# A minibinder for an ABM domain-containing protein

The target is an ABM domain-containing protein from the Terrabacteria group.

Target sequence: MNVMMVRAKVKPESASEAEAATRRMFSALNEARPVGVHYASCKLADGVTFVALVALEDPANNPLPSIPEWVAFQESLEAWRAAPPAFEQLTVVGSYGFF

Starting binder: SEKEEQAEMKAHTDEDIITIIFALPADFEDVDVDEDVIVEVKDEDTGEDVDADVDVKLIKPEGKGRLPLLNVKVTVEDDDLNVLIRVYARKR

This is the structural model for those sequences.
Amino acid sequence: MNVMMVRAKVKPESASEAEAATRRMFSALNEARPVGVHYASCKLADGVTFVALVALEDPANNPLPSIPEWVAFQESLEAWRAAPPAFEQLTVVGSYGFF
Amino acid sequence: SEKEEQAEMKAHTDEDIITIIFALPADFEDVDVDEDVIVEVKDEDTGEDVDADVDVKLIKPEGKGRLPLLNVKVTVEDDDLNVLIRVYARKR
């Protein structure tokens, strides 16, 4: 399983919109229920940094680009981010109720 | 053009594919992934280049106003390395 941490810092004036867009994207994900994906997004106490875990059961087959609300979120993030996107591959040392 | 977009990825190699995907501005829709996208793979501990197989694709979602997505897949044959992957896309 491929697990990735995504850190996205947004401009302060975009933070409310980024949170609302995240909620809309997750509403769409919960409806579409893409197979082989585990995804959570959290906001740090600074109010502008979003940290997400994205796990793909098959790293060669990411279903997220076929979900329009995920693509729309990526497009909006391009405009809102204050820094280049940062990714980090994670080694799973334990999991409960997530993947 | 002198526009450049970038992303970075830290990974520990284990023979699995390492993937990076992110949106580019609209004026990057005609990027030549073979000539305008540079992927650097370096050992984070030594700073030296690491041999890797890199596959770069530009995904263009259908519909007006959609942005291109750059999808980068990296495979490093040597396992147990800590690598820093940097992706640069430039617009001519």
């Amino acid at each position: 399983m491929n697990v990735m941490m995504v850190r996205a810092k947004v401009k302060p004036e975009s933070a409310s919109e980024a949170e609302a867009a995240t909620r809309r994207m997750f509403s769409a994900l919960n409806e579409a229920r893409p197979v082989g994906v585990h995804y959570a997004s959290c906001k740090l106490a600074d109010g502008v940094t979003f940290v997400a875990l994205v796990a793909l059961e098959d790293p060669a087959n990411n279903p997220l680009p076929s979900i329009p609300e995920w693509v729309a979120f990526q497009e909006s993030l391009e405009a809102w981010r204050a820094a280049p996107p940062a990714f980090e591959q994670l080694t799973v040392v334990g999991s409960y109720g997530f993947f | 053009s002198e526009k450049e977009e970038q992303a970075e990825m830290k990974a520990h190699t284990d023979e699995d594919i390492i993937t990076i995907i992110f949106a580019l501005p609209a004026d990057f829709e005609d990027v030549d992934v073979d000539e305008d996208v540079i992927v650097e793979v370096k050992d984070e501990d030594t700073g030296e280049d690491v041999d890797a197989d890199v596959d770069v694709k530009l995904i263009k979602p259908e519909g007006k106003g959609r942005l291109p997505l750059l999808n980068v897949k990296v495979t490093v044959e040597d396992d147990d390395l800590n690598v820093l992957i940097r992706v640069y896309a430039r617009k001519r």

Every structure and binding outcome described here comes from prediction, and none from measurement.

## The strands and neighbouring loops

The first mutant carries I18L, in the binder's second strand, where Ile18 only grazes the target's Gln89. By the model's reckoning, it is a stronger binder than the starting design, and it becomes the running best. Leu18 packs against Gln89, perhaps because branching farther from the backbone suits that surface.

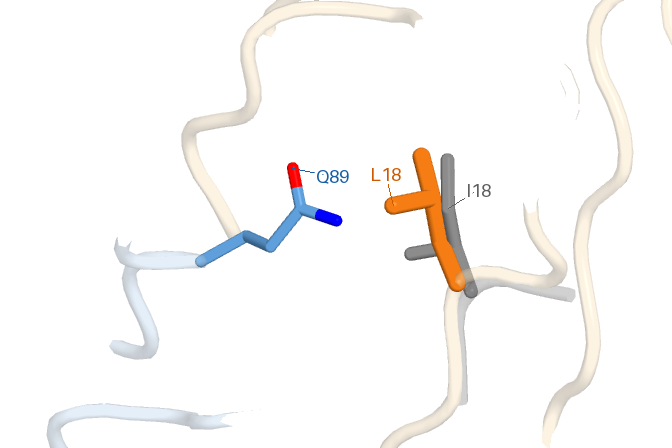
I18L beside the target's Gln89, with the old side chain gray, the new one orange and target residues blue. Only one of the repeated predictions is pictured each time, with dashes for its possible hydrogen bonds; the description keeps to bonds found in a majority of the models.

The next mutant combines K10R, A23G and P61E. The binder's Lys10 forms backbone hydrogen bonds with the target's Phe87 and Gln89 and packs on Glu88. Its Ala23 touches the target's Gln74, Glu78 and Arg81, and its Pro61 rests on Val71. Predicted binding is greatly impaired. Arg10 keeps the lysine's contacts, but Gly23 hardly reaches the target and Glu61 lets go, so lost packing is a plausible cause.

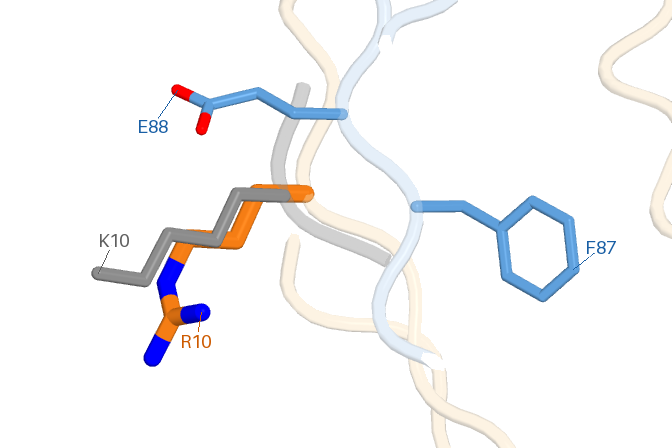
K10R beside the target's Phe87 and Glu88.

F28Y adds a hydroxyl to a binder loop residue with no lasting target contact. Should the binder carry it, affinity is expected to hold steady. Tyr28 also stays clear, and the edit is not kept.

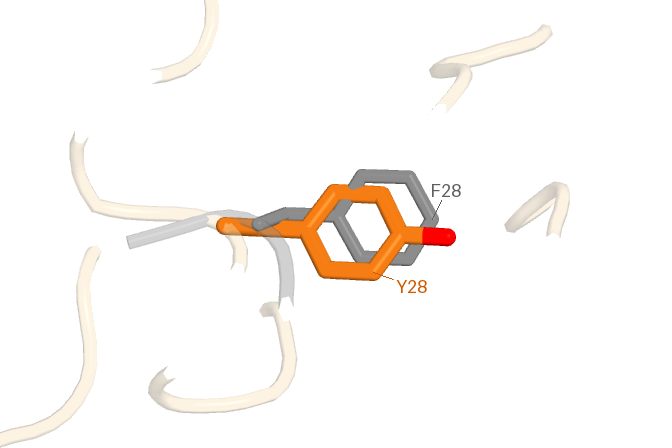
F28Y, with no target residue near enough to draw.

I17Y and L67I alter two binder loops. Ile17's backbone hydrogen-bonds to the target's Asn2, while Leu67 packs on the target's Glu75 and Glu78 and bonds to Glu75 through its backbone. The model rates this mutant level with the running best, which stays. Ile67 preserves the leucine's contacts, and Tyr17 reaches the target's Pro59 and Ala60. That gain may be offset by losses elsewhere, including the binder's Leu18 packing.

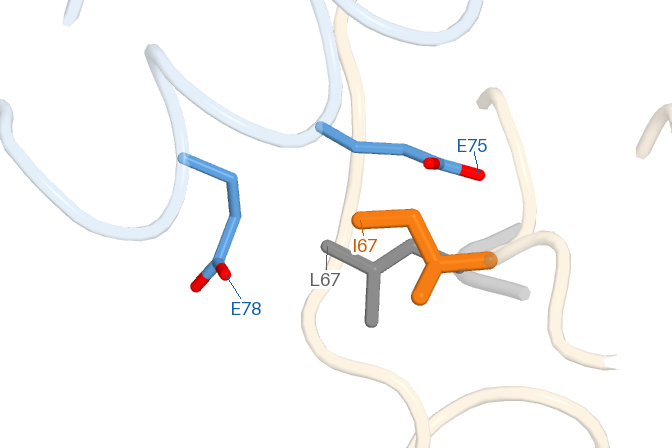
L67I beside the target's Glu75 and Glu78.

## Contacts around the target's helix

Q6L and P25V replace the binder's Gln6, which brushes the target's Pro84 and Pro85, and Pro25, which packs on the helix residue Glu78. Binding-wise, the mutant is predicted to be impaired. Leu6 remains peripheral, Val25 loses contact, and the binder's Ile21 leaves the target's Trp70. Proline's rigidity may help seat this loop, though neither edit is tested alone.

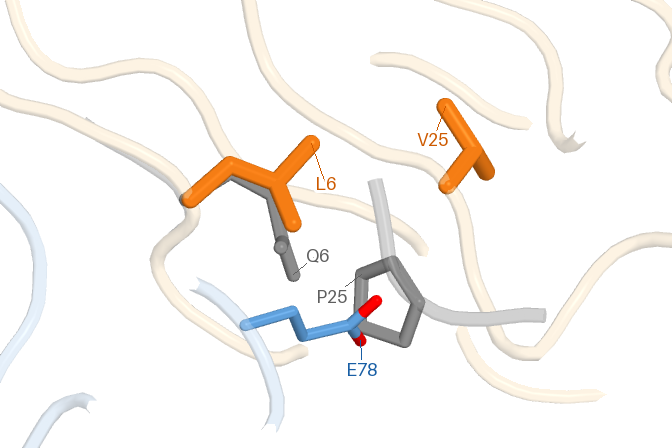
Q6L and P25V, with the target's Glu78.

R66M changes a binder loop arginine that packs against the target's Glu75 and forms a salt bridge with it. With this edit, computed affinity falls. Met66 settles on the target's Val71 instead. Because the edit stands alone, it suggests that hydrophobic contact here does not repay the loss of a charge pair.

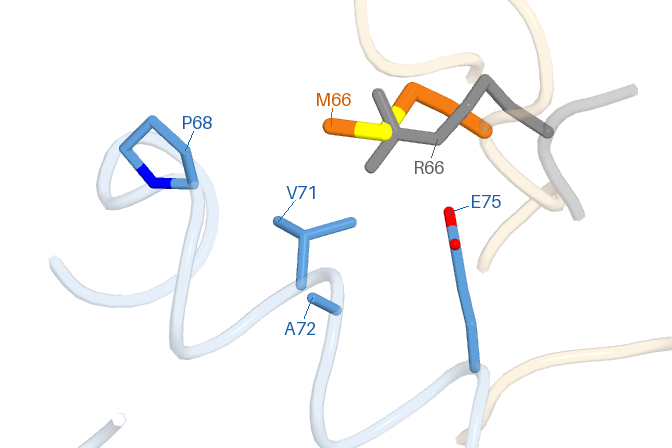
R66M near the target's Pro68, Val71, Ala72 and Glu75.

K10L, A23V and P25I come together. The binder's Lys10 pairs with the target's strand, while Ala23 and Pro25 both lie against the target's Glu78. By the model's reckoning, the mutant binds more weakly than the running best. Leu10 retains the pairing, but Val23 and Ile25 both lose touch. Their branched side chains may fit poorly so near the helix.

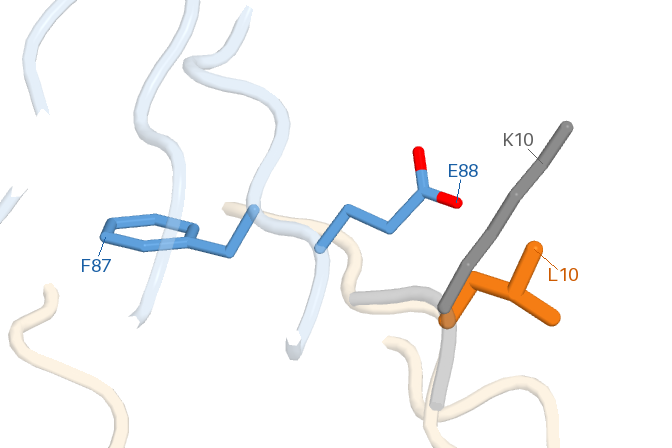
K10L beside the target's Phe87 and Glu88.

A7S, K10E and I21K affect binder residues that pack on the target's Pro85, Glu88 and Trp70, respectively. Predicted binding is severely impaired, and no reliable bound arrangement emerges. Any explanation is therefore tentative: Glu10 could repel the target's Glu88, and Lys21 would put a charge where a hydrocarbon met an aromatic ring.

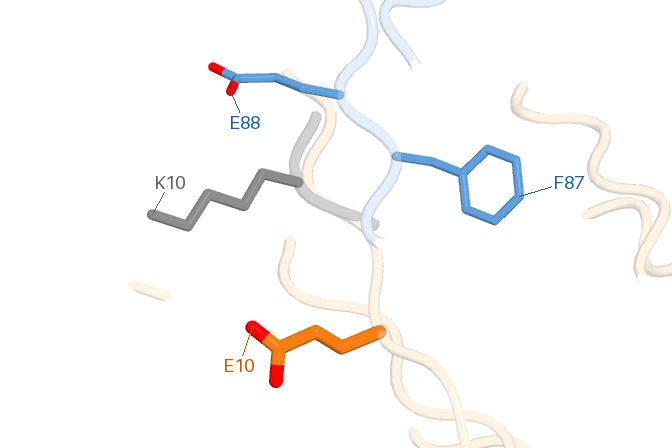
K10E laid onto the earlier design's pose, beside the target's Phe87 and Glu88.

## Backbone pairing and its surroundings

E8D joins K10L in the binder's first strand. Glu8 makes backbone hydrogen bonds with the target's Pro85 and Phe87, and Lys10 continues the ladder to Gln89. Should the binder carry both edits, its affinity is expected to fall. Leu10 keeps its contacts, but Asp8 loses the bond to Pro85. Aspartate favors strands less than glutamate does, which may fray the pairing, and losing lysine's charge beside the target's Glu88 could also contribute.

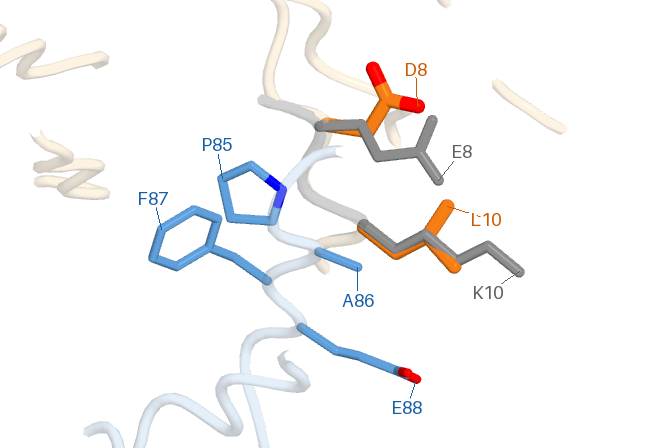
K10L and E8D along the target's Pro85, Ala86, Phe87 and Glu88.

A23S, R66M and L67F all face the target's helix, where the binder's Ala23 touches Gln74 and Glu78, Arg66 pairs with Glu75, and Leu67 packs on both glutamates. The model makes this a far weaker binder than the running best. Ser23 adds hydrogen bonds and Phe67 reaches the target's Ala79, but the salt bridge disappears, as does the binder's Ile21 packing on Trp70. The new contacts apparently cannot compensate.

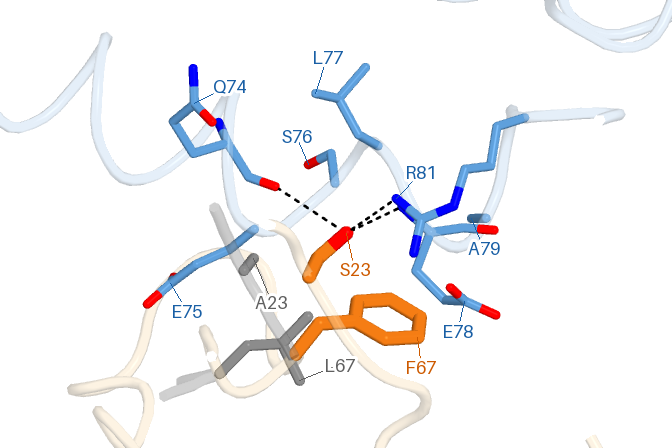
A23S and L67F near the target's Gln74, Glu75, Glu78, Ala79 and Arg81.

F28Y returns with E62P, both at binder loop positions without steady target contact. Binding-wise, the prediction is essentially unchanged, and neither edit is kept. Both new residues stay off the target. The binder's Leu18 packing lapses at no evident cost, so that contact alone is an uncertain guide.

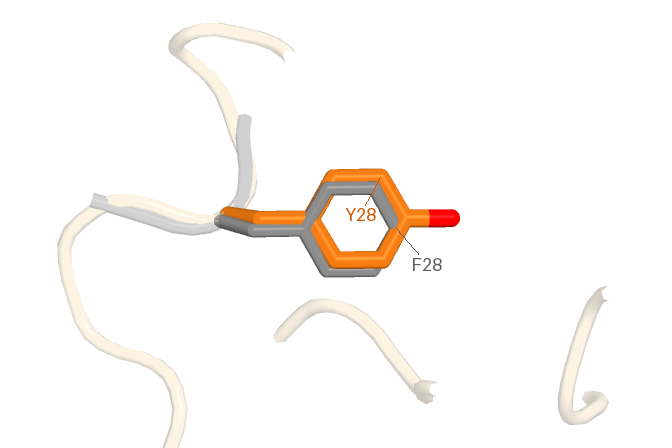
F28Y, with no target residue close enough to show.

I20L and R66F replace the binder's Ile20, which packs on the target's Phe87, and Arg66, the partner of the target's Glu75. With this pair, modelled affinity drops. Leu20 still meets Phe87, while Phe66 turns to the target's Pro68 and Val71. As with methionine, the missing salt bridge is the likely cost.

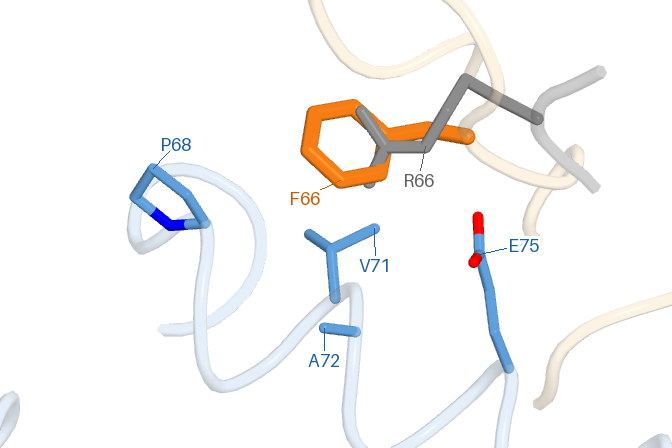
R66F near the target's Pro68, Val71, Ala72 and Glu75.

E8D, A11P and L67N touch both the strand and helix sites. The binder's Glu8 pairs with the target's backbone, Ala11 packs on the target's Gln89, and Leu67 lies on its Glu75 and Glu78. By the model's reckoning, the mutant is much weaker than the running best, with no dependable placement on the target. Aspartate and proline both suit strands poorly, and asparagine offers less nonpolar surface than leucine, so any of them could contribute.

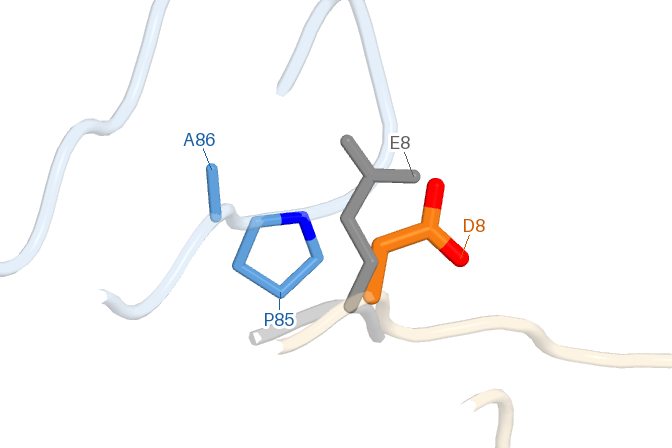
E8D near the target's Pro85 and Ala86.

M9R and L18F alter the binder's Met9, which packs on the target's Met4 and Phe87, and Leu18, which meets the target's Gln89. Predicted binding is heavily impaired. Those contacts survive, and Arg9 adds a hydrogen bond to the target's Asn2. A charge on this nonpolar patch may be costly, or Phe18 too bulky, but the contacts do not settle it.

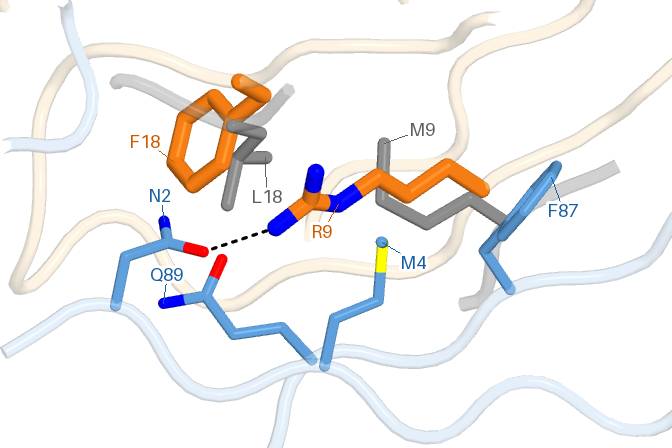
M9R and L18F near the target's Asn2, Met4, Phe87 and Gln89.

## The rim and the strand faces

D27E lies in a binder loop and I38T in the binder's third strand, and neither original residue touches the target steadily. Should the binder carry both, its affinity is expected to rise sharply. This mutant becomes the running best. Neither new residue makes steady contact either, so the interface does not explain the gain. An effect on the binder's own fold is possible.

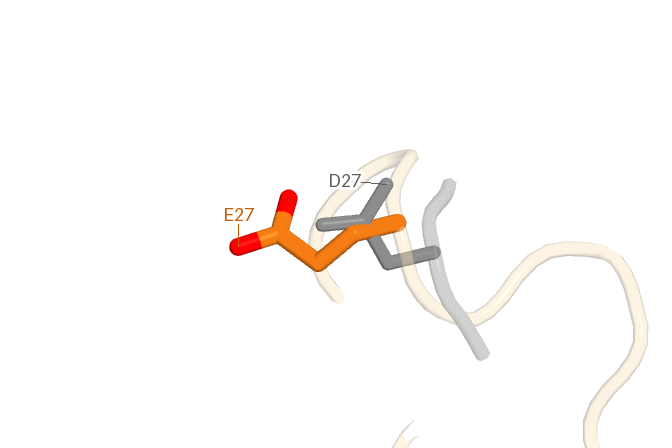
D27E, with no target residue within drawing range.

Next come E5Y, I21M and P25Y. The binder's Glu5 skims the target's Pro84, Ile21 packs on its Pro65 and Trp70, and Pro25 rests on its Glu78. The model ranks this mutant far below the running best. The binder shifts: Tyr5 packs on Pro84 and Tyr25 on the target's Gln74 and Glu75, but Met21 leaves Trp70, and the binder's Ile20 and Phe22 lose their packing. The new side chains seem to unseat the hydrophobic centre.

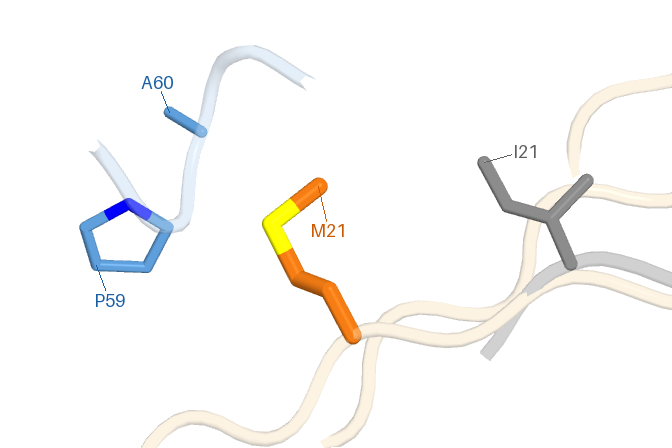
I21M near the target's Pro59 and Ala60, with the old binder laid onto the new pose.

A7L and E8W enlarge first-strand residues of the binder. Ala7 lightly touches the target's Pro84, Pro85 and Phe87, and Glu8 hydrogen-bonds to the backbone of the latter two. Binding-wise, the mutant is predicted to be greatly impaired. Leu7 packs on Phe87 and Trp8 on the target's Ala86, but Pro85 loses both its backbone bond and its contact with the binder's Phe22. Added bulk probably pries this end of the strand away.

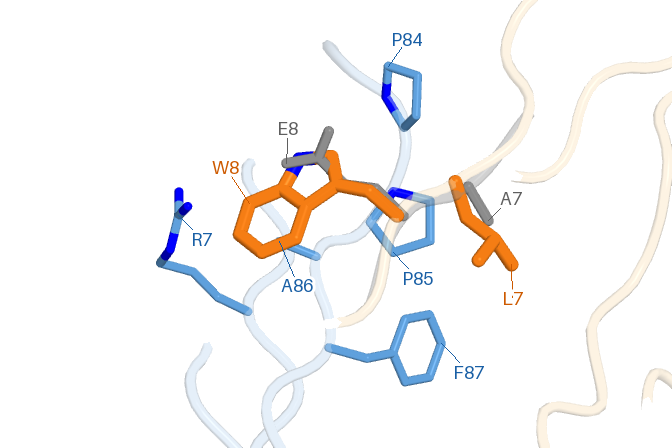
E8W and A7L near the target's Arg7, Pro84, Pro85, Ala86 and Phe87.

E15G, I17P and F28Y all fall in binder loops. Ile17 brushes the target's Pro59 and Ala60, and the other two make no steady contact. With these edits, computed affinity rises, and the mutant becomes the running best. None of the new residues holds onto the target. Glycine and proline might favor a useful loop shape, and F28Y alone was neutral earlier, but the credit cannot be assigned.

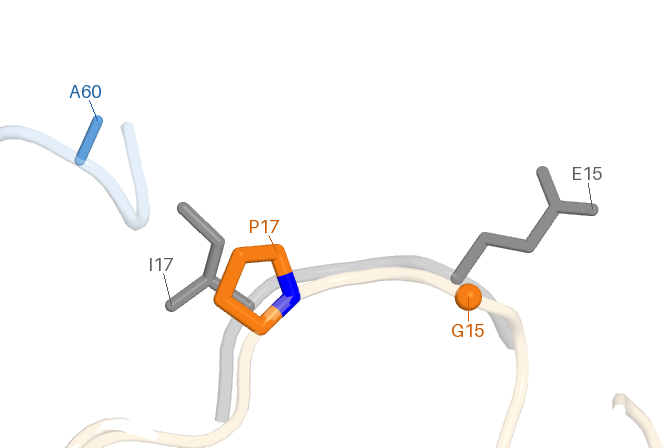
I17P and E15G near the target's Ala60.

## The interface as a whole

The best design overall carries E15G, I17P, I18L, D27E, F28Y and I38T. It is predicted to bind far better than the start, with a confidently modelled interface.

Final binder: SEKEEQAEMKAHTDGDPLTIIFALPAEYEDVDVDEDVTVEVKDEDTGEDVDADVDVKLIKPEGKGRLPLLNVKVTVEDDDLNVLIRVYARKR

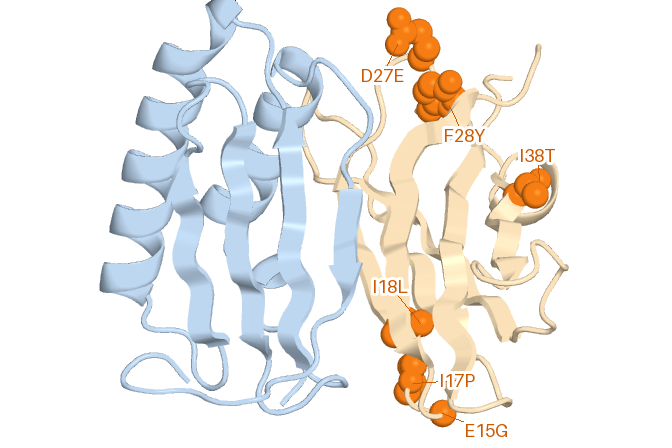
The final complex, with the target pale blue, the binder pale orange and side chains that differ from the start as orange spheres.

The predictions favor a binder strand that pairs, through positions 8 and 10, with the target's backbone from Pro85 to Gln89, keeping glutamate and lysine there beside a small Ala7. They favor nonpolar packing by the binder's Met9, Ile20 and Phe22 around the target's Phe87, Ile21 on Trp70, and Leu18 on Gln89.

Along the target's helix, they favor the binder's compact Ala23 and Pro25 at Glu78, Pro61 at Val71, leucine or isoleucine at position 67, and a positive Arg66 opposite Glu75.

They disfavor trading that arginine for a hydrophobic residue. Less certainly, because the edits came in groups, they disfavor charges on the nonpolar patches, bulk at binder positions 7, 8, 23 and 25, and poor strand formers in the paired segment. Extra contacts do not guarantee better predicted binding, and the largest gain comes from residues off the interface.